The target is a putative pre-16S rRNA nuclease from a Flavobacteriales bacterium. The site comprises a strand, the loop leading into it and the neighbouring helices, and the binder is a nanobody (VHH). All structures and binding outcomes here are computed predictions, and none is an experimental measurement.

Target sequence: MGKILACDYGLRRIGIAITDELQMIASPLETVATNEIWEYLSRVIPAEQIEIVVVGEPKGLRGEATDATAAANNFAKRLPKRFDGVQVERVNEMFTSKMASRALVAGGAKKSQRQKKGEIDKISAAIILQDFLASRGSIF

Starting nanobody: EVQLVESGGGLVQAGGSLRLSCAASGSTFNILYMGWYRQAPGKQRVVVASIFVNGLPFYSNSVKGRFTISRDNAKNTVYLQMNSLKPEDTAVYYCWLLRFDGKLYWGQGTQVTVSS

This is the structural model for those sequences.
Amino acid sequence: MGKILACDYGLRRIGIAITDELQMIASPLETVATNEIWEYLSRVIPAEQIEIVVVGEPKGLRGEATDATAAANNFAKRLPKRFDGVQVERVNEMFTSKMASRALVAGGAKKSQRQKKGEIDKISAAIILQDFLASRGSIF
Amino acid sequence: EVQLVESGGGLVQAGGSLRLSCAASGSTFNILYMGWYRQAPGKQRVVVASIFVNGLPFYSNSVKGRFTISRDNAKNTVYLQMNSLKPEDTAVYYCWLLRFDGKLYWGQGTQVTVSS
């Protein structure tokens, strides 16, 4: 069973999360500059045997489309053309995921953790990925 | 580091209920989420439910509507209320905890057996 990767797409940075081989637990992995994402995926997708990439749909705080929404949609559309055998999935509850990310920062992170800009991005990716895993149900 | 102790497993008749608990001790700062997975004999491990530090829960489709995950942040404890139990729910249930830094911890597991 391959791993699943999630991308929390932003115009400047993309948060990355990854599952274990059993697709059970979503862990934050990295934050990558958006202009470096294709080189990054060219290394990570084969190295981690990624079978599914989940791309979040960024929305404003009121659920509106933002400049990032169109870019994320285009990114998701290009992914299967660049990587044979990789499925791309979308998570539609972006407002809920964004609120959960902000609440996690406010409620649980220590100050030093919050001061690392990349940490929030990859935590948001892990929330996106965990939501996807939960919505699929389990195989068995 | 972190130790997780599950409790509340046991033998129960189909249609019955159990409540699992998982208490975290040690380095319990920066918890991102906690959850449960289960493994039935001869089967792969599967996700059951998880809950983020702010209380947001996620459920696998096989348990949605029957199981409820909840969290007591003051006690660093997560609960799984399991209702309307079926023989297919028979498994070892494992608690897990993920911190913001990506460190993952698991418990020893607790057996749940549902007789028909």

Residues are numbered sequentially along each chain, without an antibody scheme. In the starting model, binder framework residues Tyr37, Arg45 and Val47 surround target Met24, CDR3 lies against target Ile25 and Ser27, and CDR1 and CDR2 reach the helix bearing target Gln130. Each variant is made from, and compared with, the best design so far, termed the parent sequence. Replacements always refer to the binder.

## Variant 1: Y33Q + G102R

Tyr33 in CDR1 hydrogen-bonds to target Gln130 and the Ala26 backbone, while Gly102 in CDR3 has no steady contact. The variant gives a predicted gain and becomes the parent sequence. Gln33 rests against target Gln130 with neither hydrogen bond, and binder Ser50 also loses its bond to Gln130. Binder Arg102 reaches target Leu29, which may outweigh these losses, although neither replacement is tested alone.

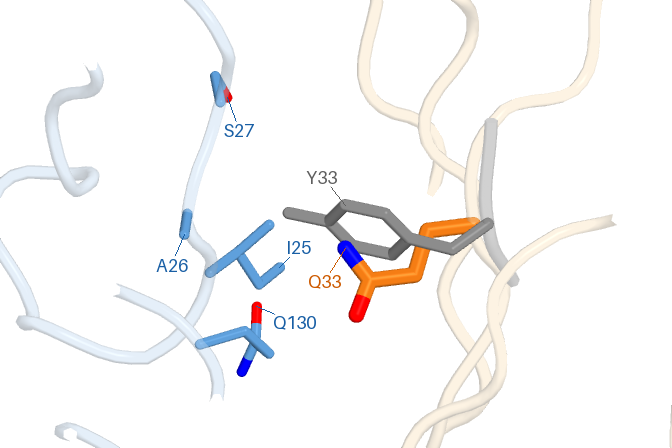
Y33Q, with the old side chain in gray, the new one in orange and target Ile25, Ala26, Ser27 and Gln130 in blue. Here and below, any dashes link polar atoms that lie close in one sampled model; a bond that most other predictions lack is treated as absent in the text.

## Variant 2: F52L + F58R

In CDR2, Phe52 touches target Leu104, Ile127 and Gln130, and Phe58 covers target Gln130 and Asp131. The pair is predicted to impair binding and is not kept. Leu52 retains only target Ile127, and Arg58 forms a salt bridge with target Asp131. The charge pair apparently does not repay the lost packing.

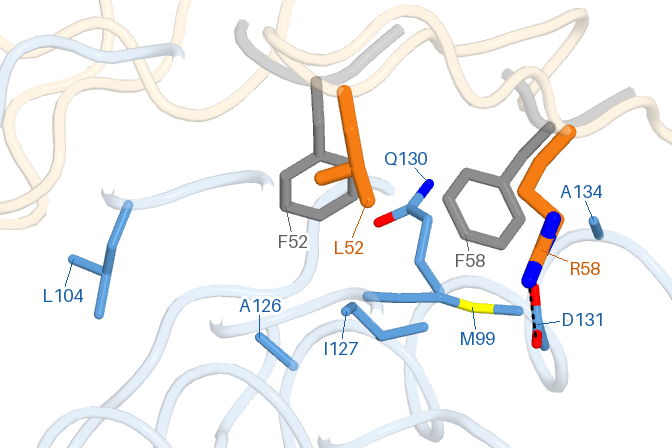
F52L + F58R near target Leu104, Ile127, Gln130 and Asp131.

## Variant 3: L98T + F100Y

In CDR3, Leu98 lies against target Ser27 and Phe100 against target Ile123. The predicted loss is large, and the parent sequence stands. The nanobody shifts, leaving Thr98 only grazing the target strand and Tyr100 just within reach of target Glu119. Both replacements add a hydroxyl where nonpolar packing may be preferred.

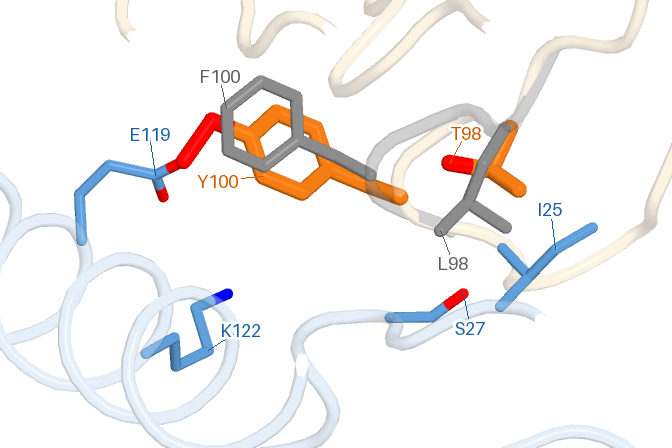
L98T + F100Y near target Ile25, Ser27, Glu119 and Lys122, with the old binder overlaid on the new pose.

## Variant 4: Y59W + R102Y

Binder Tyr59 only brushes target Ala134, and binder Arg102 contacts target Leu29. This variant underperforms in silico and is set aside. Trp59 remains peripheral, while Tyr102 contacts target Pro28 and Lys122 in place of Leu29. The ring may suit this spot less than a flexible, charged chain, though Trp59 could also contribute.

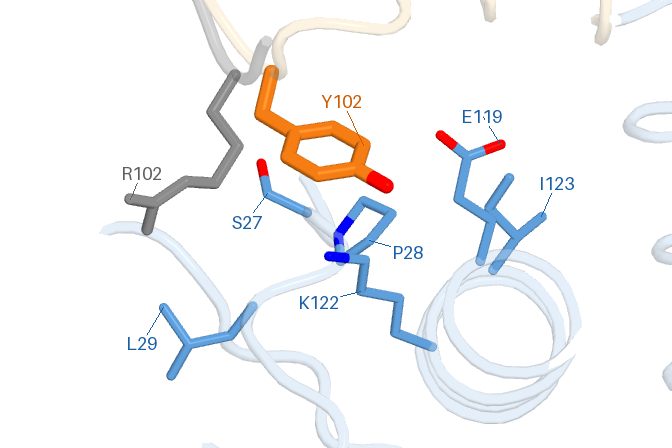
R102Y near target Pro28, Leu29 and Lys122.

## Variant 5: L32S + L98P

Leu32 in CDR1 touches target Pro28, and binder Leu98 touches the adjacent Ser27. A large predicted loss follows, and neither replacement is kept. The nanobody cannot be placed reliably, so new contacts are unknown. Removing two leucines plausibly strips packing from the strand, and proline may also distort the CDR3 backbone.

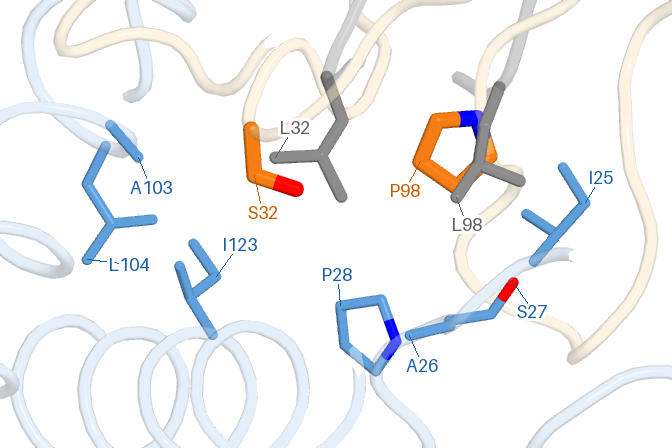
L32S + L98P with target Ile25, Ser27, Pro28 and Ile123.

## Variant 6: S50D + L98I

Binder Ser50 lies at the edge of contact with target Gln130, and Leu98 rests on target Ser27. The variant is predicted to impair binding severely and is dropped. No dependable complex emerges. A partly buried carboxylate at position 50 or branching near the backbone at position 98 could be responsible.

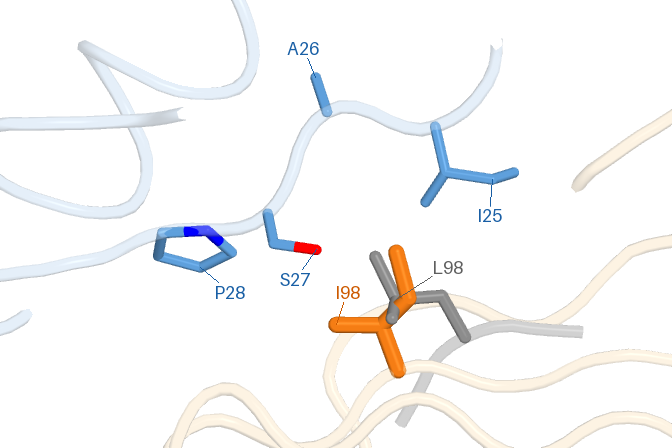
L98I with target Ile25, Ala26, Ser27 and Pro28.

## Variant 7: Q33R + R102L

Binder Gln33 contacts target Gln130, and binder Arg102 contacts target Leu29. The variant underperforms by a wide margin in silico, leaving the parent sequence unchanged. Its placement is too uncertain to assign contacts. Arginine may be hard to accommodate at position 33, while leucine lacks the reach and charge of the arginine it replaces.

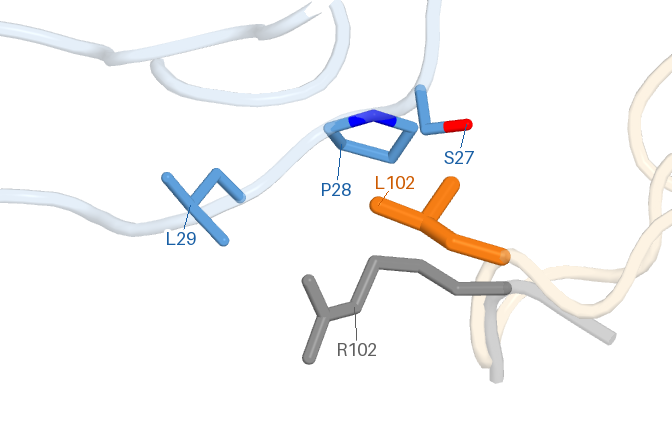
R102L near target Ser27, Pro28 and Leu29, with the variant overlaid on the earlier design's pose.

## Variant 8: Q33M + Y59T

Binder Gln33 sits against target Gln130, and Tyr59 makes marginal contact with target Ala134. The pair is predicted to improve binding and is carried forward. Met33 and Thr59 keep the same partners, and binder Asn61 gains a backbone-to-backbone hydrogen bond with target Ala134. Methionine may be easier to bury than glutamine, and the smaller threonine may let the nearby backbone settle against the helix.

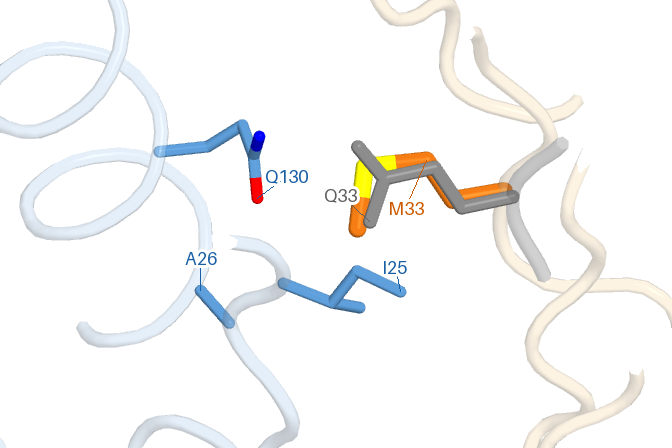
Q33M near target Ile25, Ala26 and Gln130.

## Variant 9: M33Q + R102A

In the current parent sequence, Met33 touches target Gln130 and Arg102 hydrogen-bonds to the backbone of target Pro28. The result is a large predicted loss, and the variant is discarded. Gln33 hydrogen-bonds to target Gln130, but Ala102 scarcely reaches the strand. New contacts appear at binder Asn30 and Phe100, yet they seem not to offset losing methionine and arginine together.

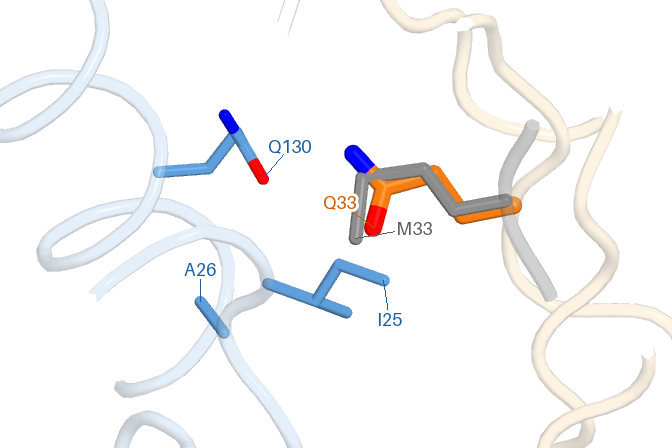
M33Q near target Ile25, Ala26 and Gln130.

## Variant 10: L98I + R102Q

Binder Leu98 spans target Ile25 and Ser27, and binder Arg102 bonds to the target Pro28 backbone. The variant strongly underperforms in silico and is not retained. Ile98 keeps only Ser27, while Gln102 preserves the hydrogen bond and lies against Pro28. These modest differences do not explain the size of the loss, so leucine's shape or arginine's charge may matter.

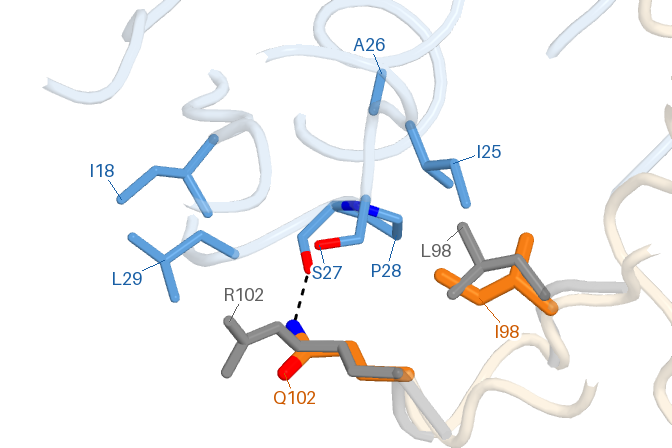
L98I + R102Q near target Ile25, Ser27, Pro28 and Leu29.

## Variant 11: F58A + R102S

Binder Phe58 covers target Ile127, Gln130 and Asp131, and binder Arg102 bonds to the target Pro28 backbone. Binding is predicted to be greatly impaired, so the parent sequence remains. Ser102 keeps the bond, but Ala58 has no steady partner. Binder Gln44, Leu56 and Asn61 also lose contacts, although Asn30 gains one. Alanine is probably too small to support this side of the interface, and the lost charge may add to the cost.

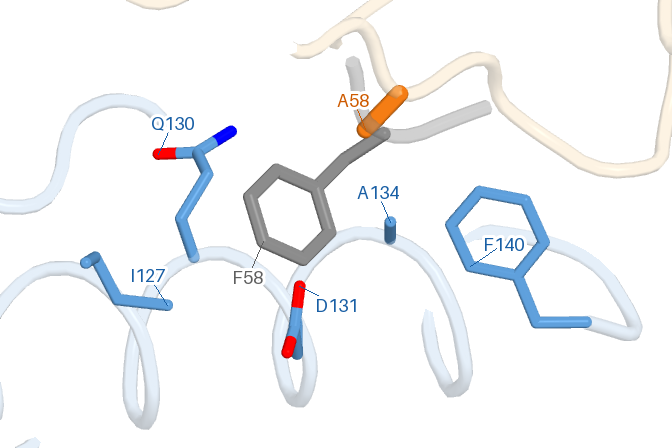
F58A near target Ile127, Gln130, Asp131 and Ala134.

## Variant 12: V53L + F100K

Binder Val53 has no steady contact, whereas Phe100 lies against target Leu104 and Ile123. The variant shows a predicted loss and is not kept. Neither new side chain holds a contact, and the nanobody shifts, drawing binder Met33 off target Gln130 and binder Phe52 and Leu56 off target Ile127 toward other partners. Lysine likely cannot replace a ring on this hydrophobic patch.

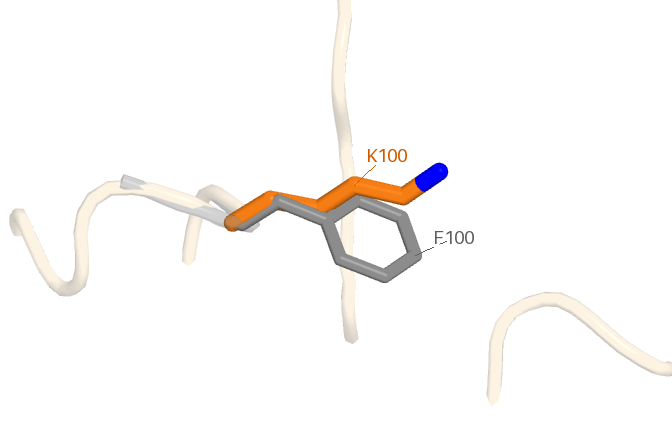
F100K, with the old binder overlaid on the new pose and no target residue near enough to draw.

## Variant 13: N30D + F100W

Binder Asn30 lacks a stable partner, and Phe100 contacts target Leu104 and Ile123. These replacements are predicted to impair binding and are dropped. Asp30 stays unengaged, and Trp100 keeps target Ile123 but trades Leu104 for Glu119. The larger ring may fit the nonpolar patch less well, despite added contacts at binder Phe52 and Arg102. An effect of the new negative charge is not excluded.

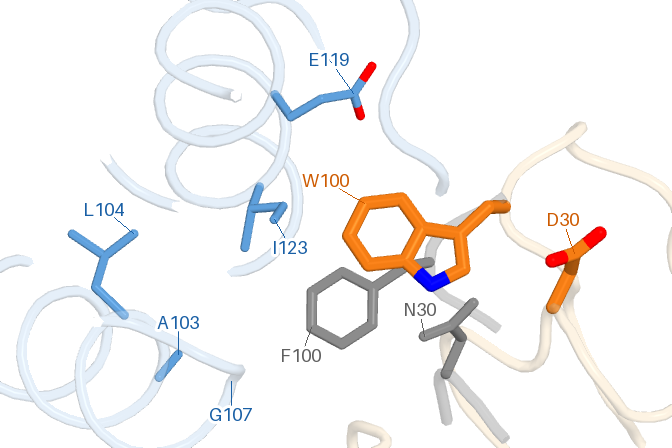
N30D + F100W near target Leu104, Gly107, Glu119 and Ile123.

## Variant 14: N54F + F58I

In CDR2, Asn54 only grazes target Ala103, and Phe58 covers target Ile127, Gln130 and Asp131. The variant outperforms the parent sequence in silico and takes its place. Phe54 lies across target Met99, Arg102 and Ala103, while Ile58 retains target Gln130 and Asp131. The added aromatic packing on a helix is a plausible source of the gain, though the two replacements are not separated.

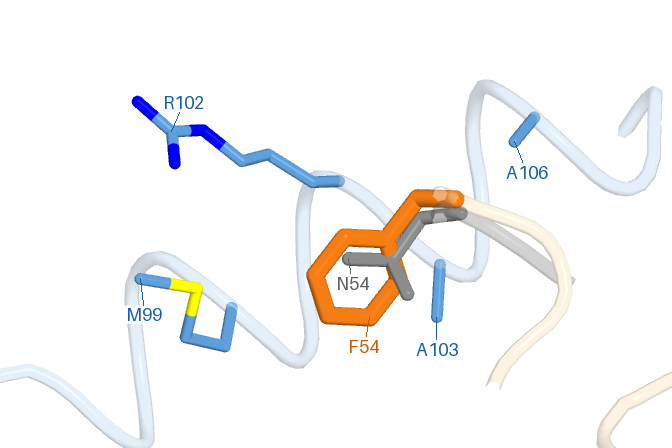
N54F near target Met99, Arg102, Ala103 and Ala106.

## Variant 15: F52W + L98F

Binder Phe52 rests on target Ile127, and Leu98 on target Ser27. The predicted loss is large, and the parent sequence is retained. The model yields no trustworthy arrangement of the two chains. Both replacements enlarge side chains already in contact, which suggests crowding.

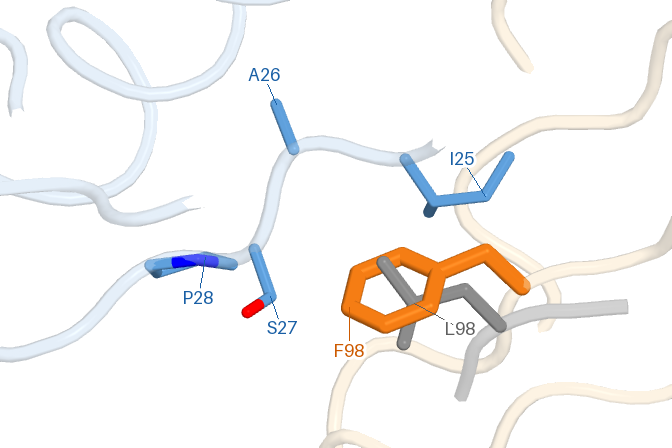
L98F with target Ile25, Ala26, Ser27 and Pro28.

## Variant 16: L98Y + L104W

Binder Leu98 and Leu104 touch target Ser27 and Ile25, respectively. The variant underperforms markedly in silico and is set aside. Tyr98 contacts both target residues and hydrogen-bonds to Ser27, and Trp104 keeps Ile25. The contacts do not account for the loss, although two bulky rings might strain CDR3.

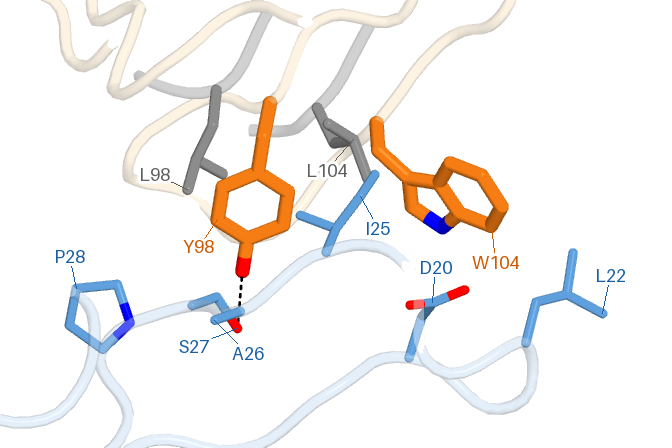
L98Y + L104W near target Leu22, Ile25 and Ser27.

## Variant 17: F52H + R102Y

Binder Phe52 contacts target Ile127, and binder Arg102 contacts target Leu29. The pair brings a large predicted loss and is not kept. His52 still touches Ile127, while Tyr102 lies against target Pro28 and Lys122 and hydrogen-bonds to target Glu119 and Lys122. Binder Leu32 and Trp96 gain contacts, but Asn61 loses its bond to target Ala134. A polar ring against isoleucine may be costly, and tyrosine again accompanies a loss, as in variant 4.

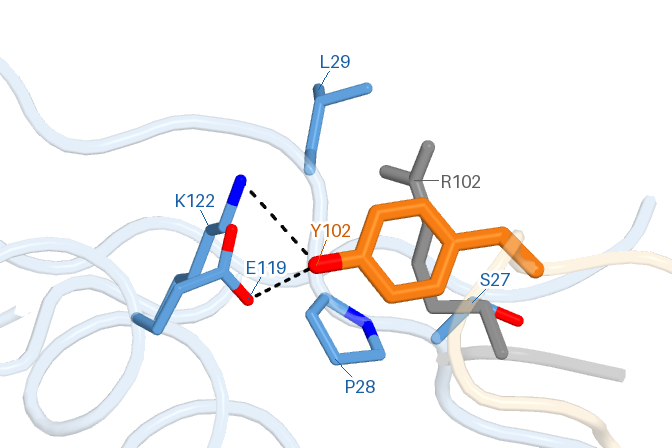
R102Y near target Pro28, Leu29, Glu119 and Lys122.

## Resulting design

Variant 14 is the best design overall and far outperforms the starting nanobody in silico, with a confidently modelled interface. Relative to the start, it carries Y33M + N54F + F58I + Y59T + G102R.

Final sequence: EVQLVESGGGLVQAGGSLRLSCAASGSTFNILMMGWYRQAPGKQRVVVASIFVFGLPITSNSVKGRFTISRDNAKNTVYLQMNSLKPEDTAVYYCWLLRFDRKLYWGQGTQVTVSS

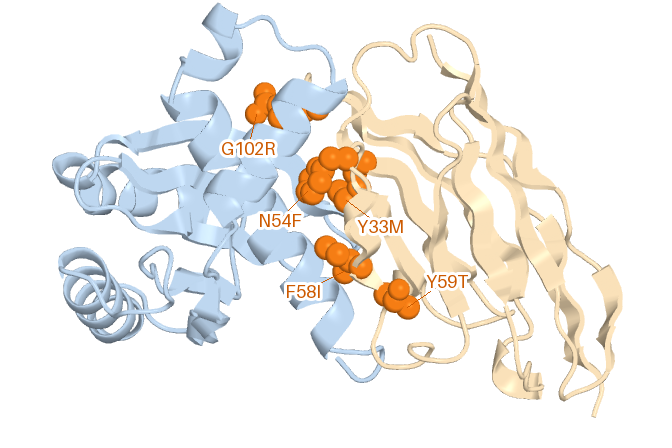
The final complex, with the target in pale blue, the binder in pale orange and side chains that differ from the start as orange spheres.

The predictions favor a largely hydrophobic binding face, with the caveat that every replacement is tested as part of a pair. Along the target loop and strand, binder Tyr37, Arg45 and Val47 hold Met24, binder Trp96 and Leu104 cover Ile25, and binder Leu32 meets Pro28. Leucine is favored at binder position 98, against target Ser27, and arginine at position 102, beside target Pro28 and Leu29. Every variant that replaces Leu98 shows a large predicted loss, and every one that removes Arg102 also underperforms.

On the helices, the predictions favor binder Met33 against target Gln130, Phe52 on target Ile127, Phe54 across target Met99 and Ala103, and Phe100 against target Leu104 and Ile123. Binder position 58 suits a sizeable nonpolar residue such as isoleucine or phenylalanine, and binder Asn61 supplies hydrogen bonds to the target backbone at Ala134 and Ser135. The predictions argue against placing charge in these hydrophobic positions, trimming them to very small residues or enlarging Phe52, Leu98 or Phe100. An added hydrogen bond or salt bridge does not by itself signal a predicted gain.